# Reading a minibinder interface, substitution by substitution

Target, a bacterial pyridoxamine 5'-phosphate oxidase family protein: MATWAEFAHDDPDLAERARALLYRSGSGEALLATVRGETPPRIHPIAVAVIDDGLYAFILPSPKLTDLEGDGRFALHSYPDPRVPHELQIRGRVRRVDPNKQAALAKTWPFDVGSSPAFEFLIENLVIGVRADRQSWPPRYSSWPRRRNLS

Starting binder, 93 residues: GEFEDITKEEAKKILKENNVESYIDFKELGLDSEDATYKAMRDENGKVIALKLKSKDYKVNVILFPDGKFHIFVQTKDGHVYLIDDDSTRLVQ

Predicted starting complex, target first:
């Protein structure tokens, strides 16, 4: 698994495209799926940020926090925009951000996170699908780590 | 920049000048009350780039982008956070 920085260093063009999909509204946002053991997964929208080449979120008190603390597996999906038929999926594991870094992240966060923990998303795999328009099929896929394919 | 205190009247003027006044109901959000606070951050040219509006039950962060776009984050007392832009309102926490 890799940090965003390691991903971005290895494939800077794909990282730029992935960041754009997280920030398509102007602020970082995504749908987050969490799991805990054999319990059914949860899905919910969150704010995310790419800061100092790490991908982060604060998770306020909630059942998804329990999932991340007890398990740590995640999936992120870009927030859908029907006008732009592109999608981003990221899967991996989170790790807790240390207190000094958490304090620094909180200063830049767009809302008050209080003492809620911050997590870093570590990337196991990432996929971007692109369609020329809403009527086009199939999407053209790019993945990281790279897979053998037609592209 | 740093956040500096401003008056309610100045906050309303800034919101109107930036075409975001209709997205923020001061009465509904308790921002007319005497315990509400209002802060603005300005860039080096004195242009307002962010506002923090706070009442007993709501925290409202306004981000003003150079191209005239905006984001408004409304945090409720129960911990939910909503992002408002010109297109939609959506939960982000």
């Amino acid at each position: 698994m890799a940090t965003w920085a390691e991903f971005a260093h290895d494939d800077p063009d794909l990282a730029e495209r992935a960041r754009a999909l997280l920030y398509r509204s102007g602020s970082g946002e995504a749908l987050l799926a969490t799991v805990r053991g054999e319990t059914p997964p949860r899905i919910h929208p969150i704010a995310v940020a790419v800061i100092d080449d790490g991908l982060y979120a604060f998770i306020l008190p909630s059942p998804k926090l329990t999932d991340l603390e007890g398990d740590g597996r995640f999936a992120l999906h870009s927030y859908p925009d029907p006008r732009v038929p592109h999608e981003l999926q990221i899967r991996g594991r989170v790790r807790r951000v240390d207190p000094n870094k958490q304090a620094a992240l909180a200063k830049t966060w767009p809302f008050d996170v209080g003492s809620s923990p911050a997590f870093e998303f570590l990337i196991e795999n990432l996929v971007i699908g692109v369609r020329a328009d809403r009527q086009s099929w199939p999407p053209r896929y790019s993945s990281w780590p790279r897979r053998r394919n037609l592209s | 920049g740093e956040f500096e205190d401003i008056t309610k009247e100045e906050a309303k003027k800034i919101l109107k000048e930036n075409n975001v006044e209709s997205y923020i109901d001061f009465k509904e959000l308790g921002l007319d009350s005497e315990d509400a606070t209002y802060k603005a951050m300005r860039d080096e040219n004195g242009k307002v780039i962010a506002l923090k509006l706070k009442s007993k039950d709501y925290k409202v962060n306004v981000i003003l982008f150079p191209d005239g776009k905006f984001h408004i984050f409304v945090q409720t007392k129960d911990g939910h956070v909503y992002l408002i832009d010109d297109d939609s309102t959506r939960l982000v926490q």

The target site combines strand residues, including E29, P45, A47 and F58, with loops bearing Y23 to S27, L60, Y79, R83 and P110 to D112. The binder meets it mainly through strands 3 to 6. All structures and binding effects here are predicted, and none is measured. Each variant is made from and compared with the incumbent, the best design so far.

## Variant 1

Q: F73->I + Q75->E: keep or toss, on predicted binding?

A: Toss; predicted binding worsens. On binder strand 4, F73 rests against target P110 and F111, while Q75 hydrogen-bonds to the backbone of target D112. The variant has no reliable pose. Losing a ring and placing an acid near D112 could both hurt.

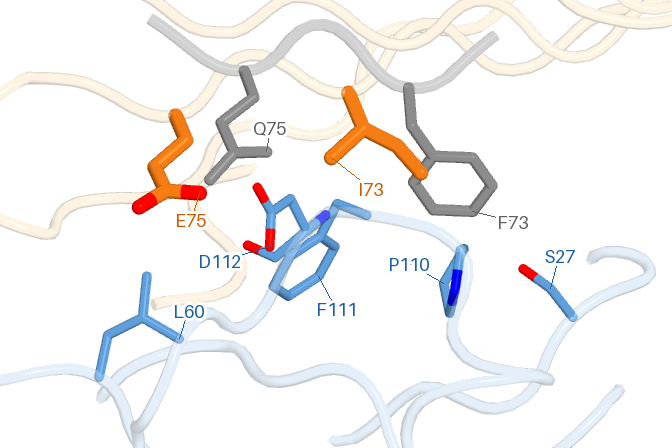
F73->I + Q75->E near target P110, F111 and D112, with old side chains gray, new ones orange and target residues blue. These views use one predicted model apiece and draw its polar contacts as dashes; the description keeps to bonds found in a majority of the models.

## Variant 2

Q: Is the binder predicted to bind better with Q75->K?

A: Yes, better. Lysine preserves glutamine's contact and backbone hydrogen bond with target D112 and adds a salt bridge to it. The complementary charge probably explains the gain, and K75 enters the incumbent.

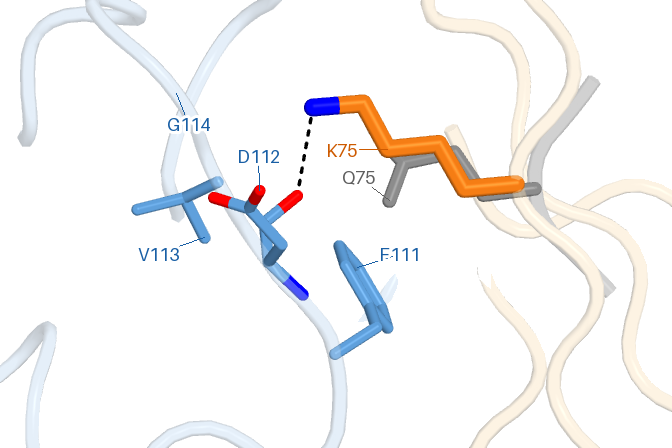
Q75->K beside target F111 and D112.

## Variant 3

Q: In your opinion, does K59->N + H80->V + Q93->N push predicted affinity up or down?

A: Down, sharply. In the incumbent, K59 on strand 3 forms a salt bridge with target D112, H80 on strand 5 touches target L60, and the terminal Q93 touches target L60 and F111. Lost charge and shorter reach may matter, but the variant cannot be placed confidently and no substitution is isolated.

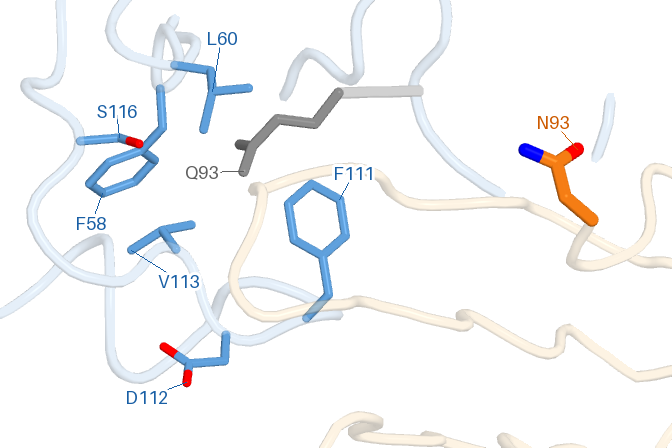
Q93->N, overlaid on the earlier design's pose, near target F58, L60 and F111.

## Variant 4

Q: For K69->R + H71->N + K75->Q, which way does predicted binding move?

A: Upward: it improves. On strand 4, K69 has no lasting target contact, whereas R69 hydrogen-bonds to the backbone of target R24. N71 gives up histidine's packing along target S25 to S27, retains its hydrogen bonds and adds one to the S27 backbone. Binder F65 and F73 gain contact with target G26 and S27, respectively.

Q75 loses lysine's salt bridge to target D112, and binder K59 stops packing there. A better polar fit to the serine-rich loop may outweigh those losses, though the credit cannot be divided. All three substitutions carry forward.

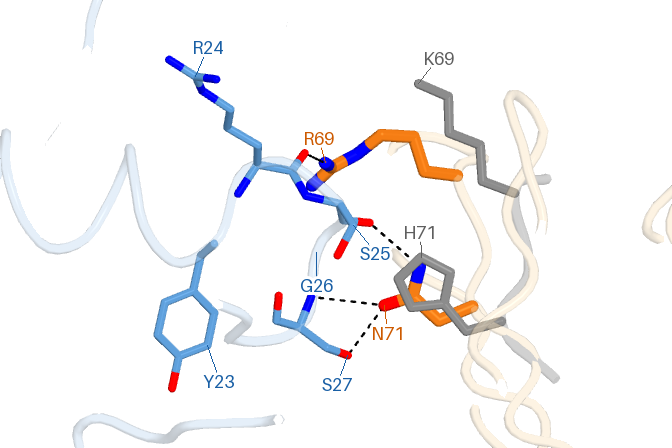
H71->N + K69->R along target R24, S25, G26 and S27.

## Variant 5

Q: Going by the prediction, is D86->K one to keep or toss?

A: Keep; computed binding improves. D86, in a binder loop, has no persistent target contact, and K86 sits near the similarly charged target R83. Binder R69 shifts its backbone hydrogen bond from target R24 to S25, and binder N71 loses its bond to the target S27 backbone. These contacts do not explain the gain. K86 joins the incumbent.

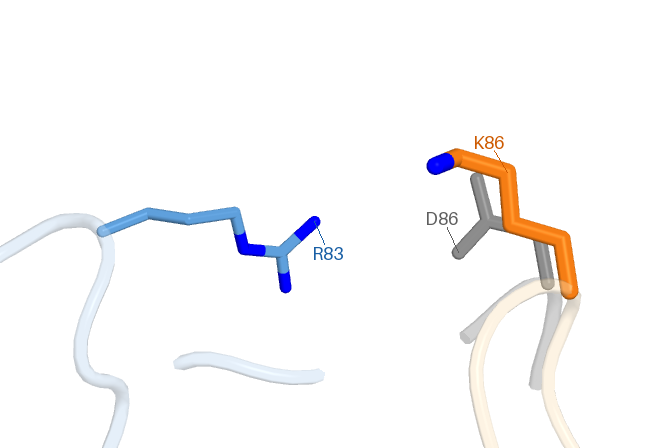
D86->K near target R83.

## Variant 6

Q: Should we expect better binding with R69->Q + D85->W + R90->G?

A: No, predicted binding is far worse. In the incumbent, R69 bonds to the target S25 backbone and D85 on strand 5 grazes S25. R90 on strand 6 lies against target Y79 and forms a salt bridge with target E29. Glycine can do neither, and tryptophan may crowd the loop, but without a trustworthy pose the cause stays open.

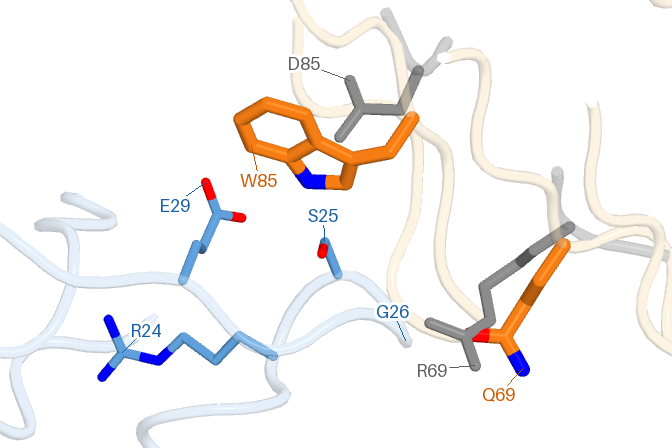
D85->W + R69->Q, overlaid on the earlier design's pose, near target R24, S25 and E29.

## Variant 7

Q: Would you say R90->Y raises or lowers modelled affinity?

A: It lowers it greatly. Tyrosine still meets target Y79 but loses arginine's packing and salt bridge with target E29. Binder L91 also leaves target P45, and hydrogen bonds to the serine-rich loop shift. This lone substitution suggests that contact with Y79 cannot make up for losing E29.

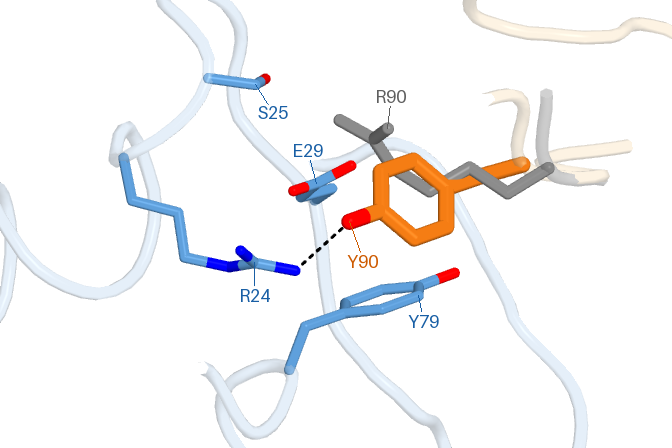
R90->Y near target E29 and Y79.

## Variant 8

Q: What direction of change, if any, is predicted for binding with I63->L + F73->A?

A: Downward: predicted binding deteriorates steeply. I63 on strand 3 only brushes target S27 and P110, while F73 presses against both and against target F111. The variant's placement is uncertain. Removing the ring seems the likelier cause, although leucine's share is unknown.

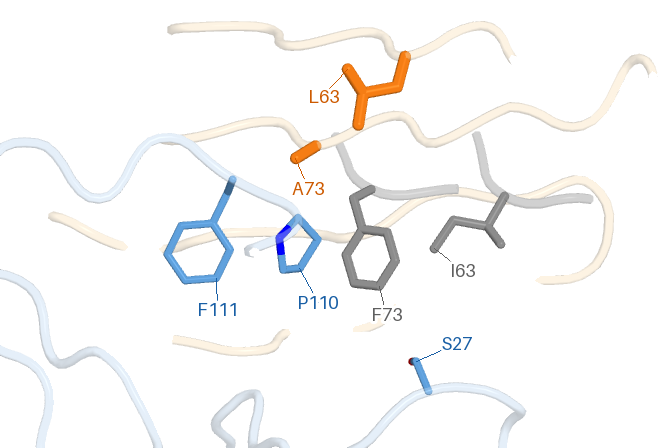
F73->A + I63->L near target S27, P110 and F111.

## Variant 9

Q: Q75->E: keep or toss, as far as computed binding goes?

A: Toss; predicted binding weakens. Glutamine's amide can donate a hydrogen bond to the target D112 backbone, which charged glutamate cannot. E75 loses that bond and the packing, and brings a negative charge close to D112. Repulsion probably compounds the loss.

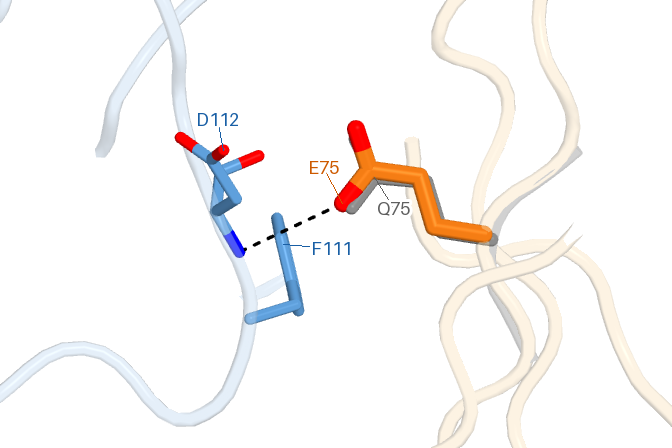
Q75->E beside target F111 and D112.

## Variant 10

Q: Does modelled binding get better with Q75->L?

A: No, worse. Leucine still touches target D112 but cannot bond to its backbone. Binder K59 regains packing with D112, and binder Q93 trades contact with target F111 for a hydrogen bond to the target F58 backbone. Since leucine is uncharged, the missing bond at position 75 appears to matter even without repulsion.

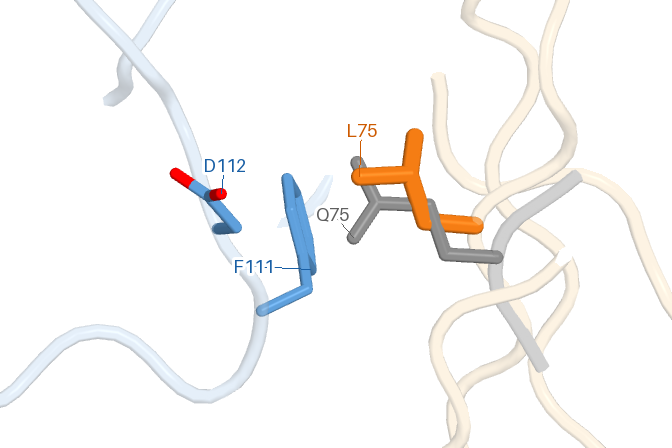
Q75->L beside target F111 and D112.

## Variant 11

Q: What is your view: does Q75->Y + K86->G + L91->V send predicted affinity up or down?

A: Down, by a wide margin. The binder gives up the amide that bonds to target D112 and the lysine near target R83, and shortens the strand 6 side chain that rests on target P45. No dependable pose emerges, so the individual effects cannot be separated.

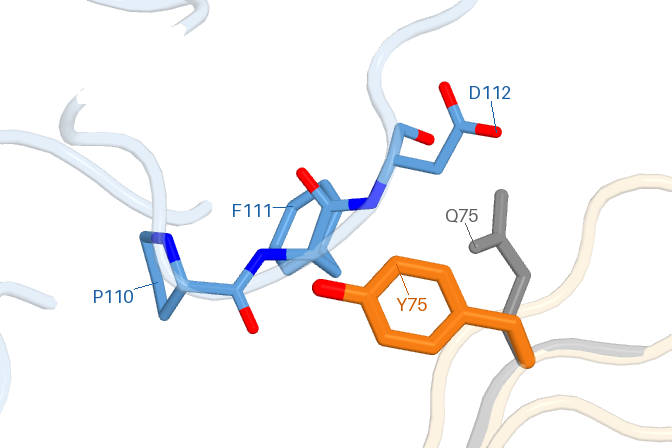
Q75->Y, overlaid on the earlier design's pose, near target P110, F111 and D112.

## Variant 12

Q: For G79->I + R90->K, in which direction is binding expected to change?

A: Downward: expected binding falls heavily. Binder G79 on strand 5 skims target L60, where isoleucine may be too bulky. Lysine retains R90's charge but lacks the flat guanidinium group that may suit target E29 and Y79. The pose is unresolved, and either substitution could be responsible.

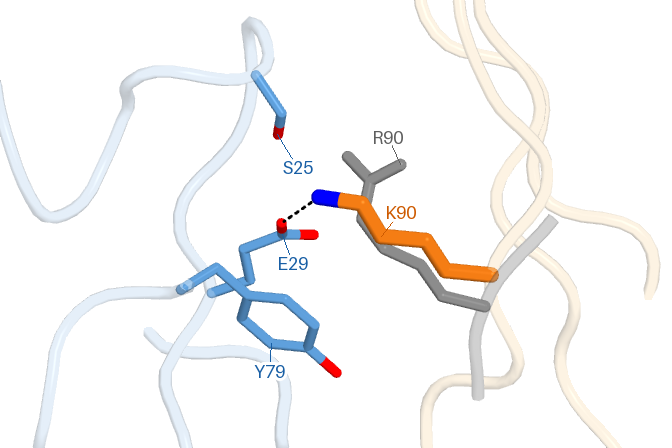
R90->K near target S25, E29 and Y79.

## Variant 13

Q: On predicted binding, do we keep or toss F73->L + R90->V?

A: Toss; predicted binding is much worse. L73 holds target F111 but loses the ring's contacts with target S27 and P110. V90 touches target P45 and Y79 but loses E29 and its salt bridge. Binder V92 gains packing with target A47, yet the new nonpolar contacts apparently fail to compensate.

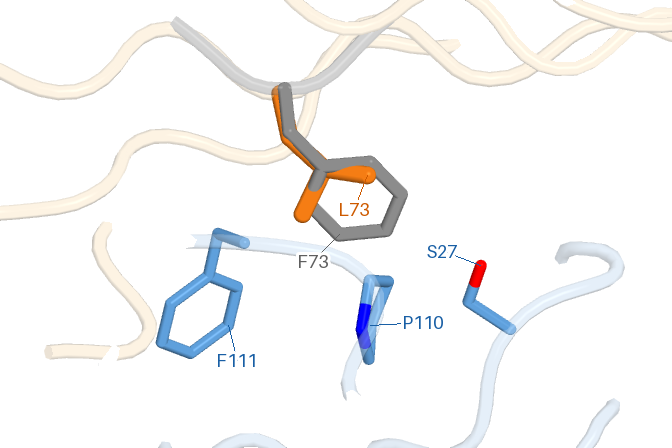
F73->L near target S27, P110 and F111.

## Variant 14

Q: Is binding predicted to be better with F73->I alone?

A: No, worse. Like leucine, isoleucine reaches target F111 but misses S27 and P110. Binder R69 moves its bond to target R24, and binder N71 regains the target S27 backbone. Hydrophobicity alone seems insufficient at position 73, where the broad ring spans both target loops.

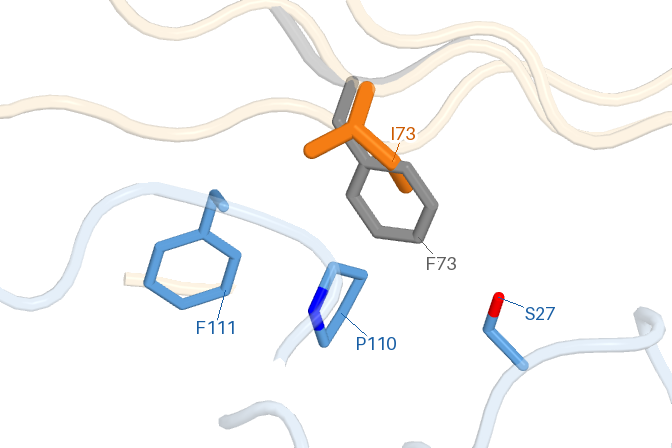
F73->I near target S27, P110 and F111.

## Variant 15

Q: How do you think R90->L + L91->I moves computed affinity, up or down?

A: Down. L90 retains target Y79 but loses the E29 salt bridge, although binder L83 now touches E29. I91 makes only glancing contact with target P45, and binder V92 loses its backbone pairing with target A47. Strand 6 seems less well seated, and either substitution may contribute.

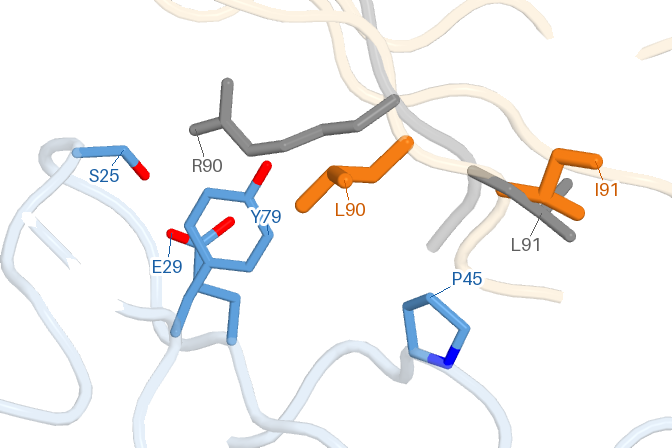
R90->L + L91->I near target E29, P45 and Y79.

## Variant 16

Q: With Q75->I, which direction does predicted binding take?

A: Downward: it deteriorates. Isoleucine leans on target F111 and loses both the packing and the backbone hydrogen bond with target D112. Binder R69 also loses its bond to target S25, while binder N71 gains the target S27 backbone. As with leucine, nonpolar contact seems a poor exchange for a hydrogen-bond donor.

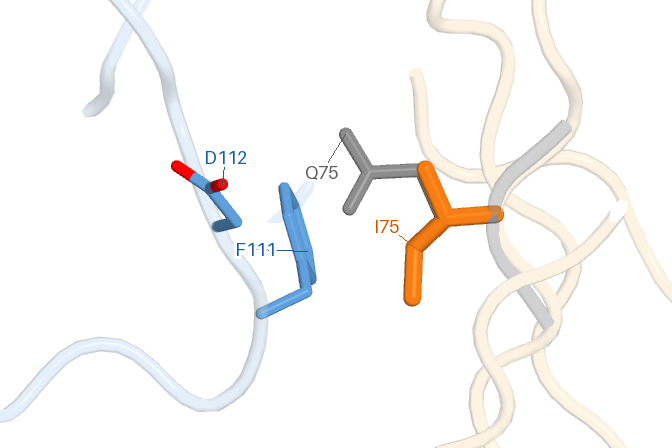
Q75->I beside target F111 and D112.

## Variant 17

Q: F70->W + S88->G: keep or toss, judging by modelled binding?

A: Keep; modelled binding improves. Neither position 70 on strand 4 nor position 88 on strand 6 holds a target contact, before or after. Binder R69 returns to the target R24 backbone and binder N71 regains the target S27 backbone, but the same shifts occur in losing variants. The contacts leave the gain unexplained, and both substitutions carry forward.

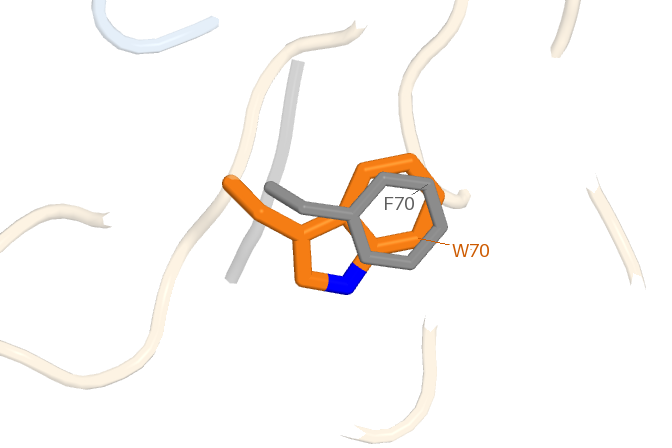
F70->W, with no target residue close enough to be drawn.

## The resulting design

Variant 17 is the best overall: GEFEDITKEEAKKILKENNVESYIDFKELGLDSEDATYKAMRDENGKVIALKLKSKDYKVNVILFPDGRWNIFVQTKDGHVYLIDKDGTRLVQ

It differs from the start by K69->R + F70->W + H71->N + D86->K + S88->G, with position 75 back at glutamine. Its interface is modelled with confidence, and its predicted binding is far better than the starting binder's.

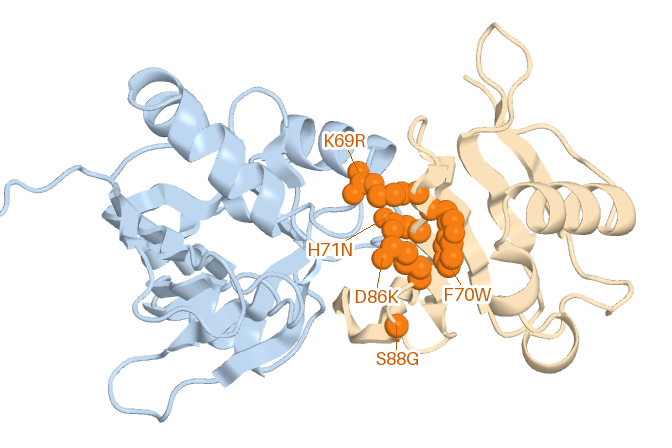
The final complex, with the target pale blue, the binder pale orange and side chains that differ from the start as orange spheres.

## What this target wants

The predictions favor arginine at binder position 90, engaging target E29 and Y79, and phenylalanine at 73, spanning target S27, P110 and F111. At 75 they favor a long hydrogen-bond donor for the target D112 backbone. Glutamine serves, and lysine does better in the one direct comparison.

Binder R69 and N71 supply hydrogen bonds to the target's R24 to S27 loop, though their benefit appears only in a combined variant. Supporting contacts come from binder K59 and D87, paired with target D112 and R83, and from binder L91, V92 and Q93 along target P45, A47, L60 and F111. Binder K86, and W70 with G88, are favored for reasons the contacts do not reveal.

The predictions argue against an acidic or aliphatic side chain at 75, a smaller aliphatic one at 73, and any replacement at 90 that gives up the salt bridge to target E29.